Q: The target is a bacterial stress responsive alpha-beta barrel domain-containing protein.

Its sequence is: MIKHIVFFKLKEPTAENIERTVQVLRDMEGKIPMLRSIEAGADVIRSERSYDLALIVEVDSLEDLQAYAVHPVHQEVIRYINTVKDHTLSVDFEV

The starting antibody Fv is: VH: QVQLQESGPGLVKPSQTLSLTCSFSGFLFNNPLVPLGWIRQPSGKGLEWLAYIYYFDGKDYNPSLKSRLTISKDTSKNQVSLKITSVTAADTAVYFCARLKVGSFDYWGQGTLVTVSS VL: DIQMTQSTSSLSASVGDRVTITCRASQRIEVRLAWYQQKPGKAVKLLIYYASNLHSGVPSRFSGSGSGTDYTLTISSLQQEDFATYFCQQGFDSTPTFGQGTKLEIK

Folding the sequences together gives this model.
């Protein structure tokens, strides 16, 4: 089981832009067969070190993580993300 | 009935700015995963994607042309526009407006020819 | 950028022929491949998306296949109105790219 975690900073981190981005990520739920779970949410602390929102997904294996990465639904979401993101960070670990 | 229609200047002199407008109808421009974009085709050559824009003003550009391109929209008029600065003869092409959905351009305008000539 | 190569620039055939047009991607694109028809002075038409799915209103004589890097468009019985240029396009990454085109000429 692999957990894939992504933190996003947006170019313009308004409440509207954050909420839309969270919803775009959440809308992947049920559309990508290899996803065991998906969660997305806006940061609630808003400290200096905070990012604007996060995504957490679980897949069974590194092979499934690669299949997720190239899945058509994910690729459309990445196209969206590239128009709104400033930068992202990710961590992938076994559970 | 999705419809897209381009309009442009026909003839532009070198070093000037080329301005294009796409008028669209038959769909709502409100899907965060369905942008509108511009594609061009120089005479006798293949298709080249230029830019796309989302309803929320998210934008992306062909990296090889990014410094010369500006895409914009006027939601009240159902229009998307493209500007290309510092044009040369290499910018002579038919310019198409198209809708990008699930990685494919499912509807295109008829195209508008722009000639860059002195 | 992902390069899309159509190795044949021009192809001649007769009405009624079965025609196959090929497209190769410079990397795997996971069936994120579209085919388009272009006629002079006309809007470009989407024929096939996801390598094999027929777009609405496209005649059933058109079909697509392929996986990985190699994709084909097939016209099972060529009609007079199929004289056109055909382009492939990858939708795998955020920068769509097109093949150079294959011009189908009727003998």
């Amino acid at each position: 089981m692999i957990k894939h975690i992504v933190f996003f900073k947006l170019k313009e981190p308004t409440a509207e832009n954050i909420e839309r981005t969270v919803q775009v990520l959440r809308d992947m739920e049920g559309k990508i067969p290899m996803l065991r779970s998906i969660e997305a949410g806006a940061d609630v602390i808003r400290s200096e070190r905070s990012y604007d929102l996060a995504l957490i997904v679980e897949v069974d294996s590194l092979e499934d993580l690669q299949a997720y990465a190239v899945h058509p639904v994910h690729q459309e979401v990445i196209r969206y993300i590239n128009t709104v993101k400033d930068h992202t960070l990710s961590v992938d670990f076994e559970v | 009935q999705v419809q897209l229609q381009e309009s442009g200047p026909g003839l532009v002199k070198p070093s000037q700015t080329l301005s294009l407008t796409c008028s669209f109808s038959g769909f709502l421009f409100n899907n965060p995963l369905v942008p509108l974009g511009w594609i061009r085709q120089p005479s006798g050559k293949g298709l080249e994607w230029l830019a796309y824009i989302y309803y929320f003003d998210g934008k992306d550009y062909n990296p090889s042309l990014k410094s010369r391109l500006t895409i914009s929209k006027d939601t009240s008029k159902n229009q998307v526009s493209l500007k290309i600065t510092s044009v040369t003869a290499a910018d002579t092409a038919v310019y198409f407006c198209a809708r990008l959905k699930v990685g494919s351009f499912d509807y295109w305008g008829q195209g508008t020819l722009v000639t860059v000539s002195s | 950028d992902i390069q899309m190569t159509q190795s044949t620039s021009s192809l001649s055939a007769s009405v009624g022929d079965r025609v196959t047009i090929t497209c190769r991607a410079s990397q795997r694109i996971e069936v994120r491949l579209a085919w388009y028809q272009q006629k002079p002075g006309k809007a470009v038409k989407l024929l096939i998306y996801y390598a094999s799915n027929l777009h609405s209103g496209v005649p059933s004589r058109f079909s697509g296949s392929g996986s990985g890097t190699d994709y084909t468009l097939t016209i099972s019985s060529l009609q007079q109105e199929d004289f056109a240029t055909y382009f492939c396009q990858q939708g795998f990454d955020s920068t769509p790219t097109f093949g150079q085109g294959t011009k189908l000429e009727i003998k």

A: All structures and binding outcomes here are predictions from modeled complexes, not measurements.

Q: With each chain numbered sequentially, and H: and L: marking the binder's heavy and light chains, the first candidate is H:Phe56His. What happens?

A: H:Phe56, in CDR-H2, rests against target Arg20, Tyr80 and Val84. With histidine there, the design is predicted to bind more weakly than the start, which remains the baseline. No reliable pose emerges, but a smaller, more polar ring probably suits this largely nonpolar patch less well.

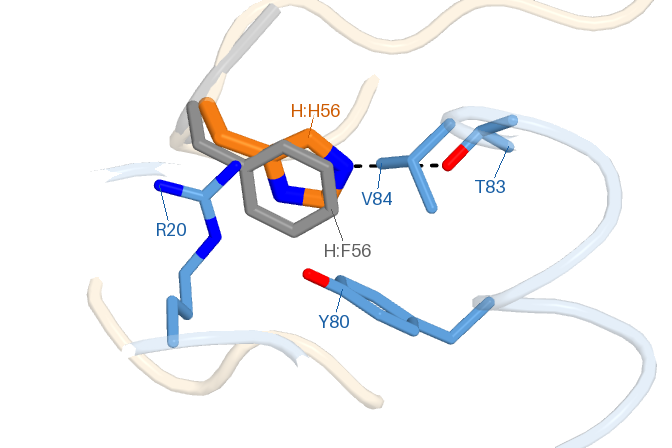
H:Phe56His, with the old side chain in gray, the new one in orange, and target Arg20, Tyr80, Thr83 and Val84 in blue. The close-ups each come from a single predicted structure, whose polar contacts are dashed; the text counts only contacts that most of the models share.

Q: What about its neighbor, with H:Tyr55Ile?

A: H:Tyr55 only grazes target Arg20. The candidate is predicted to bind much more weakly, and its placement is uncertain. So slight a contact does not explain the loss; perhaps the tyrosine supports the shape of CDR-H2.

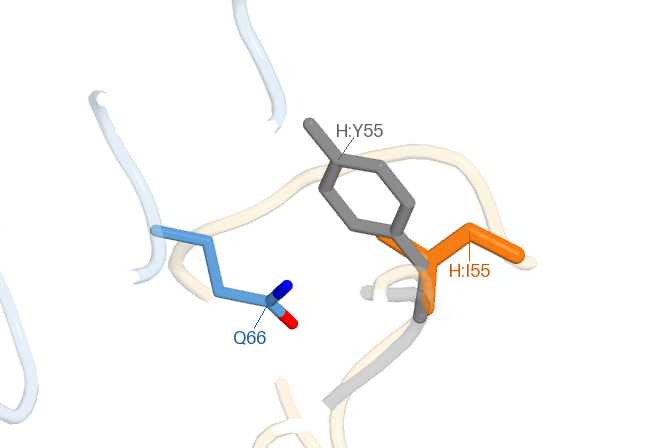
H:Tyr55Ile near target Gln66, with the old binder laid onto the new pose.

Q: How does H:Phe56Glu + L:Arg32Met fare?

A: H:Phe56 covers target Arg20, Tyr80 and Val84, while L:Arg32, in CDR-L1, meets target Pro72. Predicted binding is much weaker, with no dependable pose. Putting a charge against target Tyr80 and Val84 could be costly, though the effects of the two mutations cannot be separated.

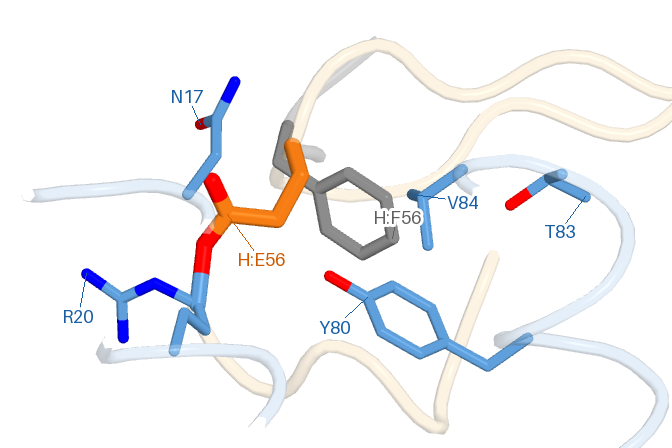
H:Phe56Glu with target Asn17, Arg20, Tyr80, Thr83 and Val84.

Q: And H:Phe56Ala?

A: This trims the side chain lying on target Arg20, Tyr80 and Val84 to a methyl group. The result is predicted to bind much more weakly, a larger loss than with histidine. Its contacts are uncertain, but the comparison suggests that even an imperfect ring fills space that alanine leaves empty.

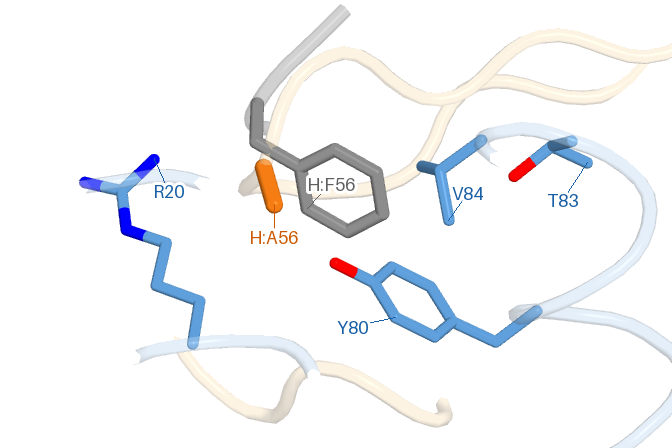
H:Phe56Ala with target Arg20, Tyr80, Thr83 and Val84.

Q: What does H:Tyr54Phe do?

A: H:Tyr54, also in CDR-H2, sits against target Thr83, and the mutation removes only its hydroxyl. The candidate is predicted to bind far more weakly. There is no trustworthy pose to inspect, but since the ring remains, a polar interaction made by the hydroxyl probably matters.

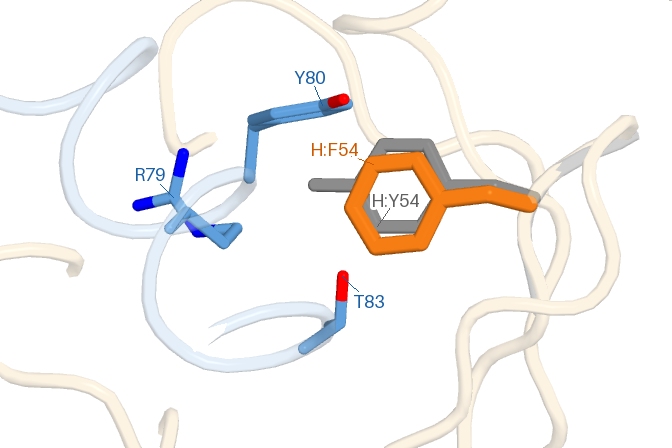
H:Tyr54Phe with target Arg79, Tyr80 and Thr83.

Q: What comes of H:Pro32Thr?

A: H:Pro32, in CDR-H1, nestles against target Val24 and Tyr80. Much weaker binding is predicted with threonine, and the new arrangement is unresolved. Proline offers a compact nonpolar ring and restrains the backbone, and losing either property could hurt.

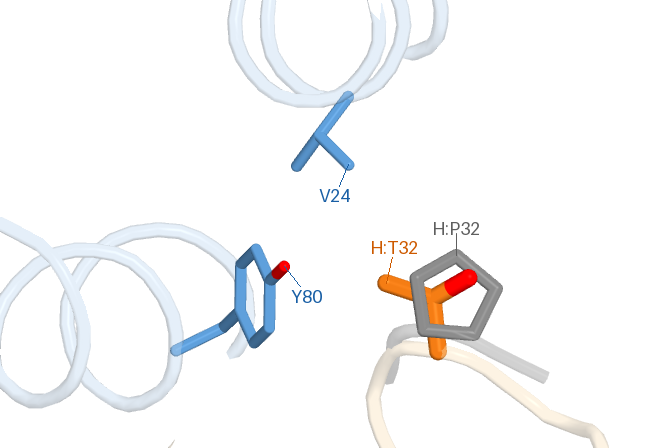
H:Pro32Thr with target Val24 and Tyr80.

Q: How about H:Gly58Ala?

A: H:Gly58, in CDR-H2, makes only glancing contact with target Thr83. The alanine version is predicted to bind more weakly and cannot be placed with confidence. The added methyl may crowd its surroundings, or the loop may need a backbone conformation that glycine adopts more easily.

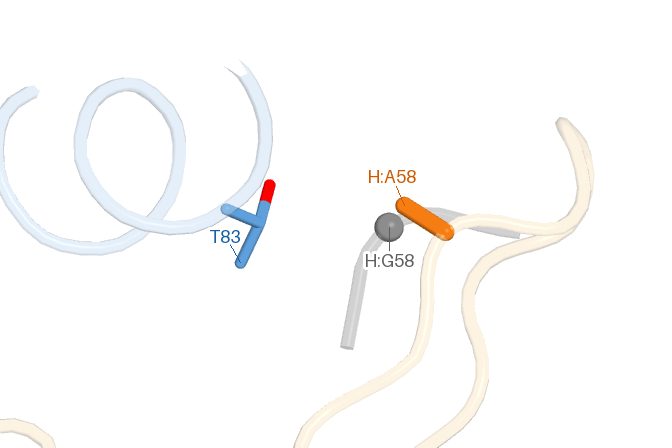
H:Gly58Ala beside target Thr83.

Q: What is the prediction for H:Phe56Tyr?

A: This adds a hydroxyl to the ring that contacts target Arg20, Tyr80 and Val84. The design is predicted to bind more weakly, though it loses less than with alanine. Its pose is uncertain; plausibly the ring is still useful, but the polar tip fits poorly.

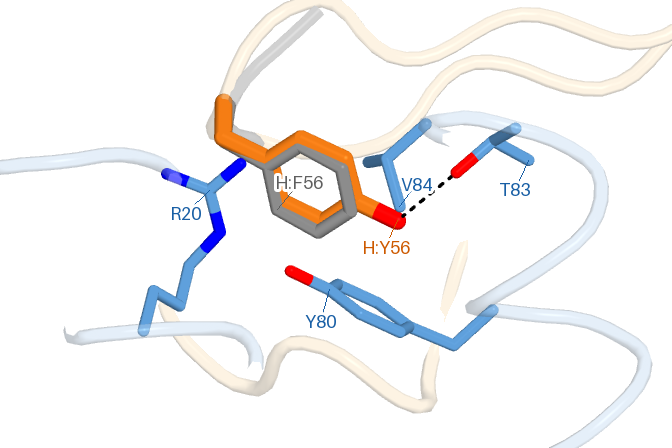
H:Phe56Tyr with target Arg20, Tyr80, Thr83 and Val84.

Q: And H:Tyr54Asp + L:Asp93Tyr?

A: H:Tyr54 leans on target Thr83, and L:Asp93, in CDR-L3, brushes target Gln75 and Arg79. This candidate is predicted to bind much more weakly, with no settled pose. Replacing H:Tyr54 with a short, charged residue is a plausible cause, given the phenylalanine result, but the light-chain mutation may contribute.

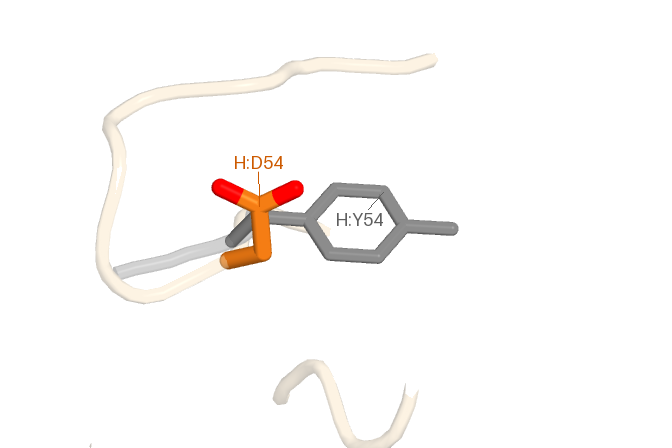
H:Tyr54Asp, with the old binder laid onto the new pose and no target residue close enough to draw.

Q: What happens with H:Tyr55Leu?

A: The tyrosine again gives up only a marginal contact with target Arg20. Binding is predicted to be much weaker, and the pose is unreliable. Leucine and isoleucine fare alike, which suggests that hydrophobicity alone cannot replace the flat ring or its hydroxyl.

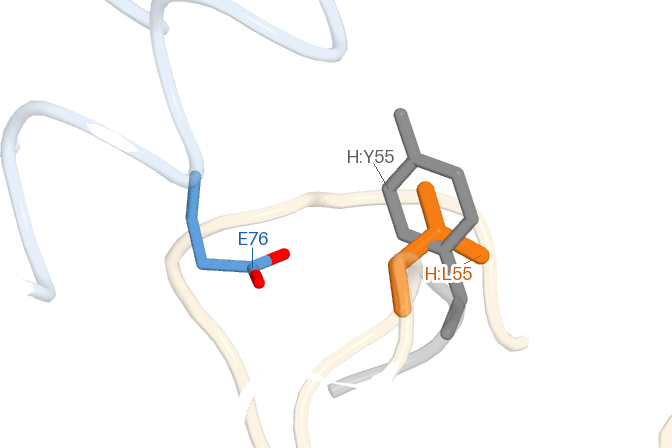
H:Tyr55Leu near target Glu76, with the old binder laid onto the new pose.

Q: How does L:Phe92Val compare with the baseline?

A: L:Phe92, in CDR-L3, lightly touches target Val70 and Gln75. With valine, the design is predicted to bind more tightly, and it becomes the baseline. L:Val92 keeps just a faint contact with target Gln75, so added packing does not explain the gain. The bulky ring may simply have been awkward here.

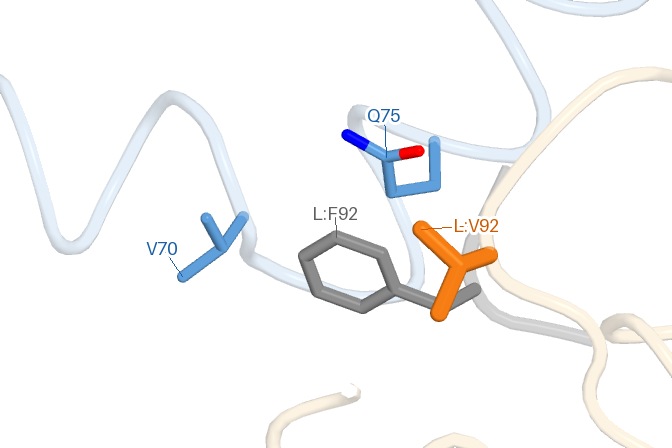
L:Phe92Val with target Val70 and Gln75.

Q: What about L:Pro96Leu on that baseline?

A: L:Pro96, also in CDR-L3, has no consistent contact with the target. This candidate is predicted to bind much more tightly, so the mutation is carried forward with L:Val92. The leucine itself only skims target Arg79, but H:Tyr54 now packs against target Tyr80 and hydrogen bonds to its backbone. The benefit therefore looks indirect: position 96 typically lies where the two variable domains meet, and leucine may adjust how the heavy-chain loops are presented.

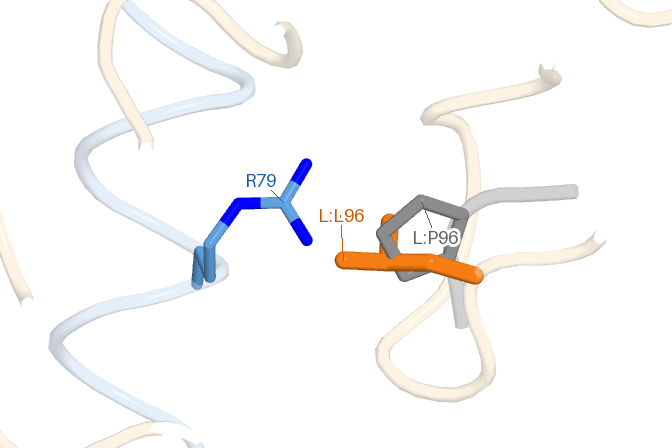
L:Pro96Leu beside target Arg79.

Q: What does L:Arg32Ser + L:Val92Leu do?

A: In the current baseline, L:Arg32 lies against target Gln75 and hydrogen bonds to it, while L:Val92 hardly reaches that residue. Tighter binding is predicted, and both mutations join L:Leu96 in the baseline. L:Ser32 keeps a hydrogen bond to target Gln75, and L:Leu92 takes over the packing. Backbone hydrogen bonds shift too: H:Val102 replaces H:Gly103 as the partner of target Glu76, and L:Asp93 loses its bond to target Arg79. A short polar residue and a nonpolar neighbor may fit around the glutamine better than a flexible arginine, but neither mutation can be credited alone.

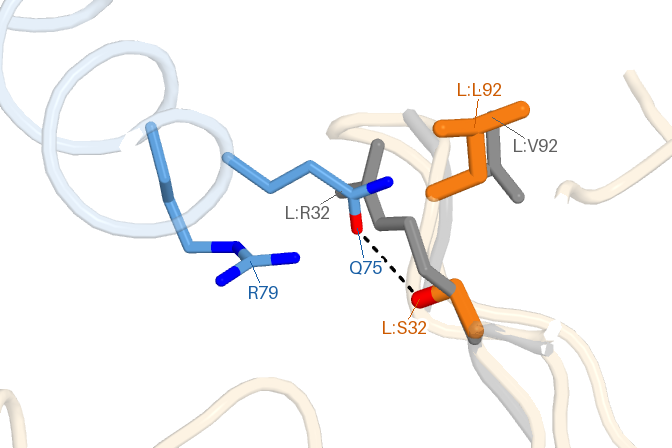
L:Arg32Ser + L:Val92Leu with target Gln75 and Arg79.

Q: How does H:Tyr54Gln + H:Lys101Arg turn out?

A: H:Tyr54 contacts target Tyr80 and Thr83 and bonds to the backbone of the former; H:Lys101, in CDR-H3, just reaches target Glu76. The candidate is predicted to bind far more weakly. H:Gln54 loses the hydrogen bond and only grazes both residues, and H:Leu33 comes away from target Val77. H:Arg101 touches as little as the lysine does, so the missing tyrosine is the likelier cause, although it is not isolated here.

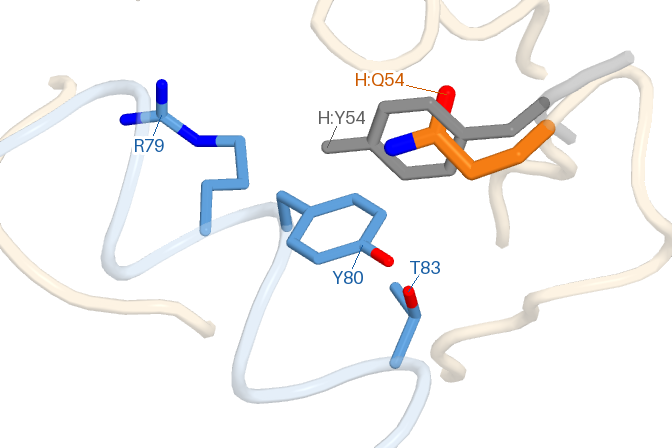
H:Tyr54Gln with target Arg79, Tyr80 and Thr83.

Q: And H:Pro32Ser?

A: In this baseline, H:Pro32 fits against target Arg20, Val24 and Tyr80. The serine variant is predicted to bind much more weakly. It retains only faint contact with target Val24 and Tyr80, and H:Phe56 loses its packing against target Tyr80 and Val84. Target Arg79 gains packing from H:Tyr54 and a backbone hydrogen bond from L:Asp93, apparently too little to compensate. Together with the threonine result, this suggests that proline both fills the patch and helps seat neighboring residues.

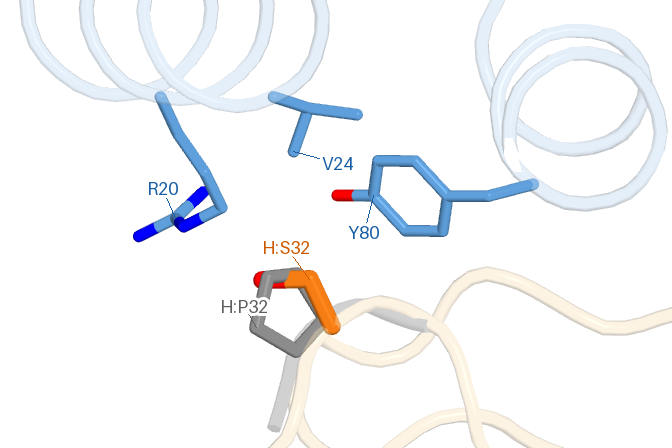
H:Pro32Ser with target Arg20, Val24 and Tyr80.

Q: What is expected of H:Phe56Trp + L:Tyr50Met?

A: H:Phe56 still covers target Arg20, Tyr80 and Val84, and L:Tyr50, in CDR-L2, rests on target Pro72. Predicted binding is about the same, so the baseline stays. Both new residues keep those contacts, and the tryptophan also reaches target Thr83. H:Leu33 gains target Val24, while H:Tyr52 and H:Asp60 form hydrogen bonds to target Arg79 and Thr83, respectively. However, H:Pro32 and H:Tyr54 lose their hold on target Tyr80, including the bond to its backbone. The gains and losses may roughly cancel.

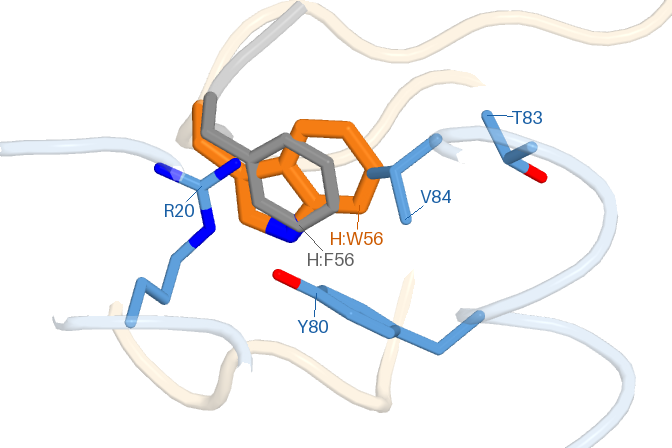
H:Phe56Trp with target Arg20, Tyr80, Thr83 and Val84.

Q: What about H:Tyr52Trp + H:Tyr55Asp?

A: H:Tyr52, in CDR-H2, lies along target Arg79, and H:Tyr55 brushes target Arg20. This design is predicted to bind much more weakly. H:Trp52 keeps its contact, while H:Asp55 has no lasting one. H:Leu33, H:Val102 and L:Leu92 pick up target Val24, Pro72 and Val70, respectively, but H:Tyr54 loses its packing and hydrogen bond with target Tyr80, and H:Leu100 leaves target Arg79. That fits a supporting role for H:Tyr55, though the larger tryptophan could also disturb the loop.

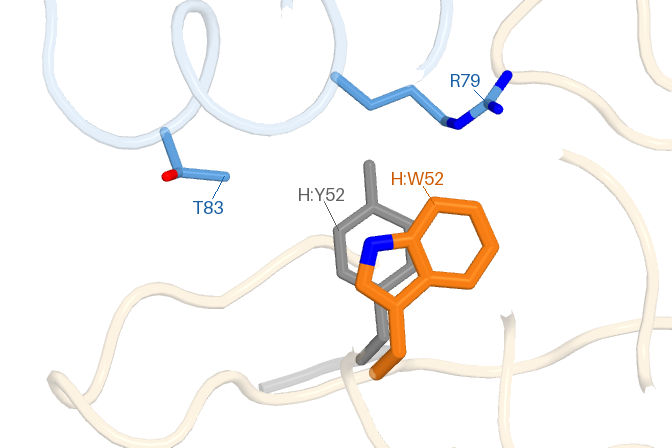
H:Tyr52Trp with target Arg79 and Thr83.

Q: How does H:Tyr55His + L:Tyr50Val fare?

A: H:Tyr55 has its light contact with target Arg20, and L:Tyr50 sits on target Pro72. The candidate is predicted to bind more weakly, leaving the baseline unchanged. L:Val50 still meets target Pro72, and H:His55 makes no stable contact, so the contacts explain little. Histidine's ring may partly stand in for tyrosine, but either mutation could account for the loss.

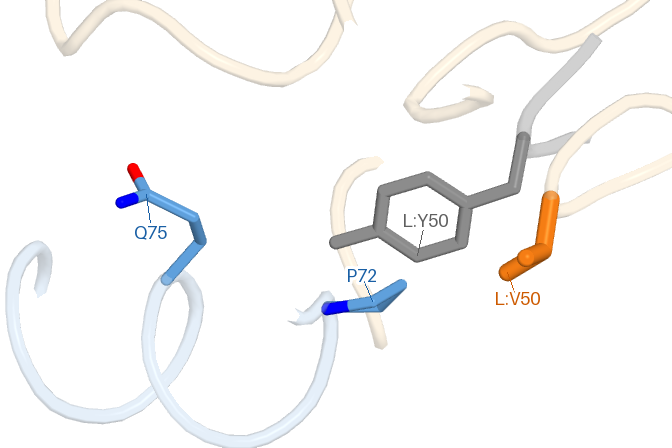
L:Tyr50Val with target Pro72 and Gln75.

Q: Which design ranks best overall?

A: It is the one carrying L:Arg32Ser + L:Phe92Leu + L:Pro96Leu, with the heavy chain unchanged, and it is predicted to bind much more tightly than the start.

Its sequence is: VH: QVQLQESGPGLVKPSQTLSLTCSFSGFLFNNPLVPLGWIRQPSGKGLEWLAYIYYFDGKDYNPSLKSRLTISKDTSKNQVSLKITSVTAADTAVYFCARLKVGSFDYWGQGTLVTVSS VL: DIQMTQSTSSLSASVGDRVTITCRASQRIEVSLAWYQQKPGKAVKLLIYYASNLHSGVPSRFSGSGSGTDYTLTISSLQQEDFATYFCQQGLDSTLTFGQGTKLEIK

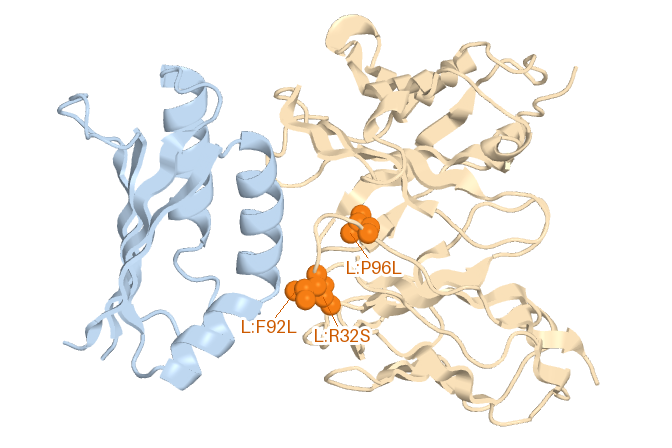
The whole final complex, with the target in pale blue, the binder in pale orange and the side chains that differ from the start as orange spheres.

Q: What does this target want from a binder?

A: The predictions favor rings and nonpolar side chains against the helical surface around target Arg20, Val24, Tyr80, Thr83 and Val84. In the confidently modeled final complex, that means proline at H:32, tyrosine at H:54 for both packing and a hydrogen bond, and phenylalanine at H:56, where tryptophan is tolerated in one pairing. H:Leu33 covers target Glu76, Val77 and Tyr80, and H:Tyr52 and H:Leu100 press against target Arg79. The backbones of H:Val102 and L:Gly91 bond to target Glu76 and Arg79, respectively.

On the light chain, the predictions favor a small polar serine at L:32 paired with leucine at L:92 around target Gln75, and leucine over proline at L:96. L:Glu30 and L:Tyr50 extend the interface to target Val70 and Pro72.

They disfavor small polar residues at H:32, loss of the hydroxyl at H:54, and small or more polar replacements at H:56. They also favor keeping H:Tyr55 and H:Gly58: a residue that scarcely touches the target can still matter to predicted binding.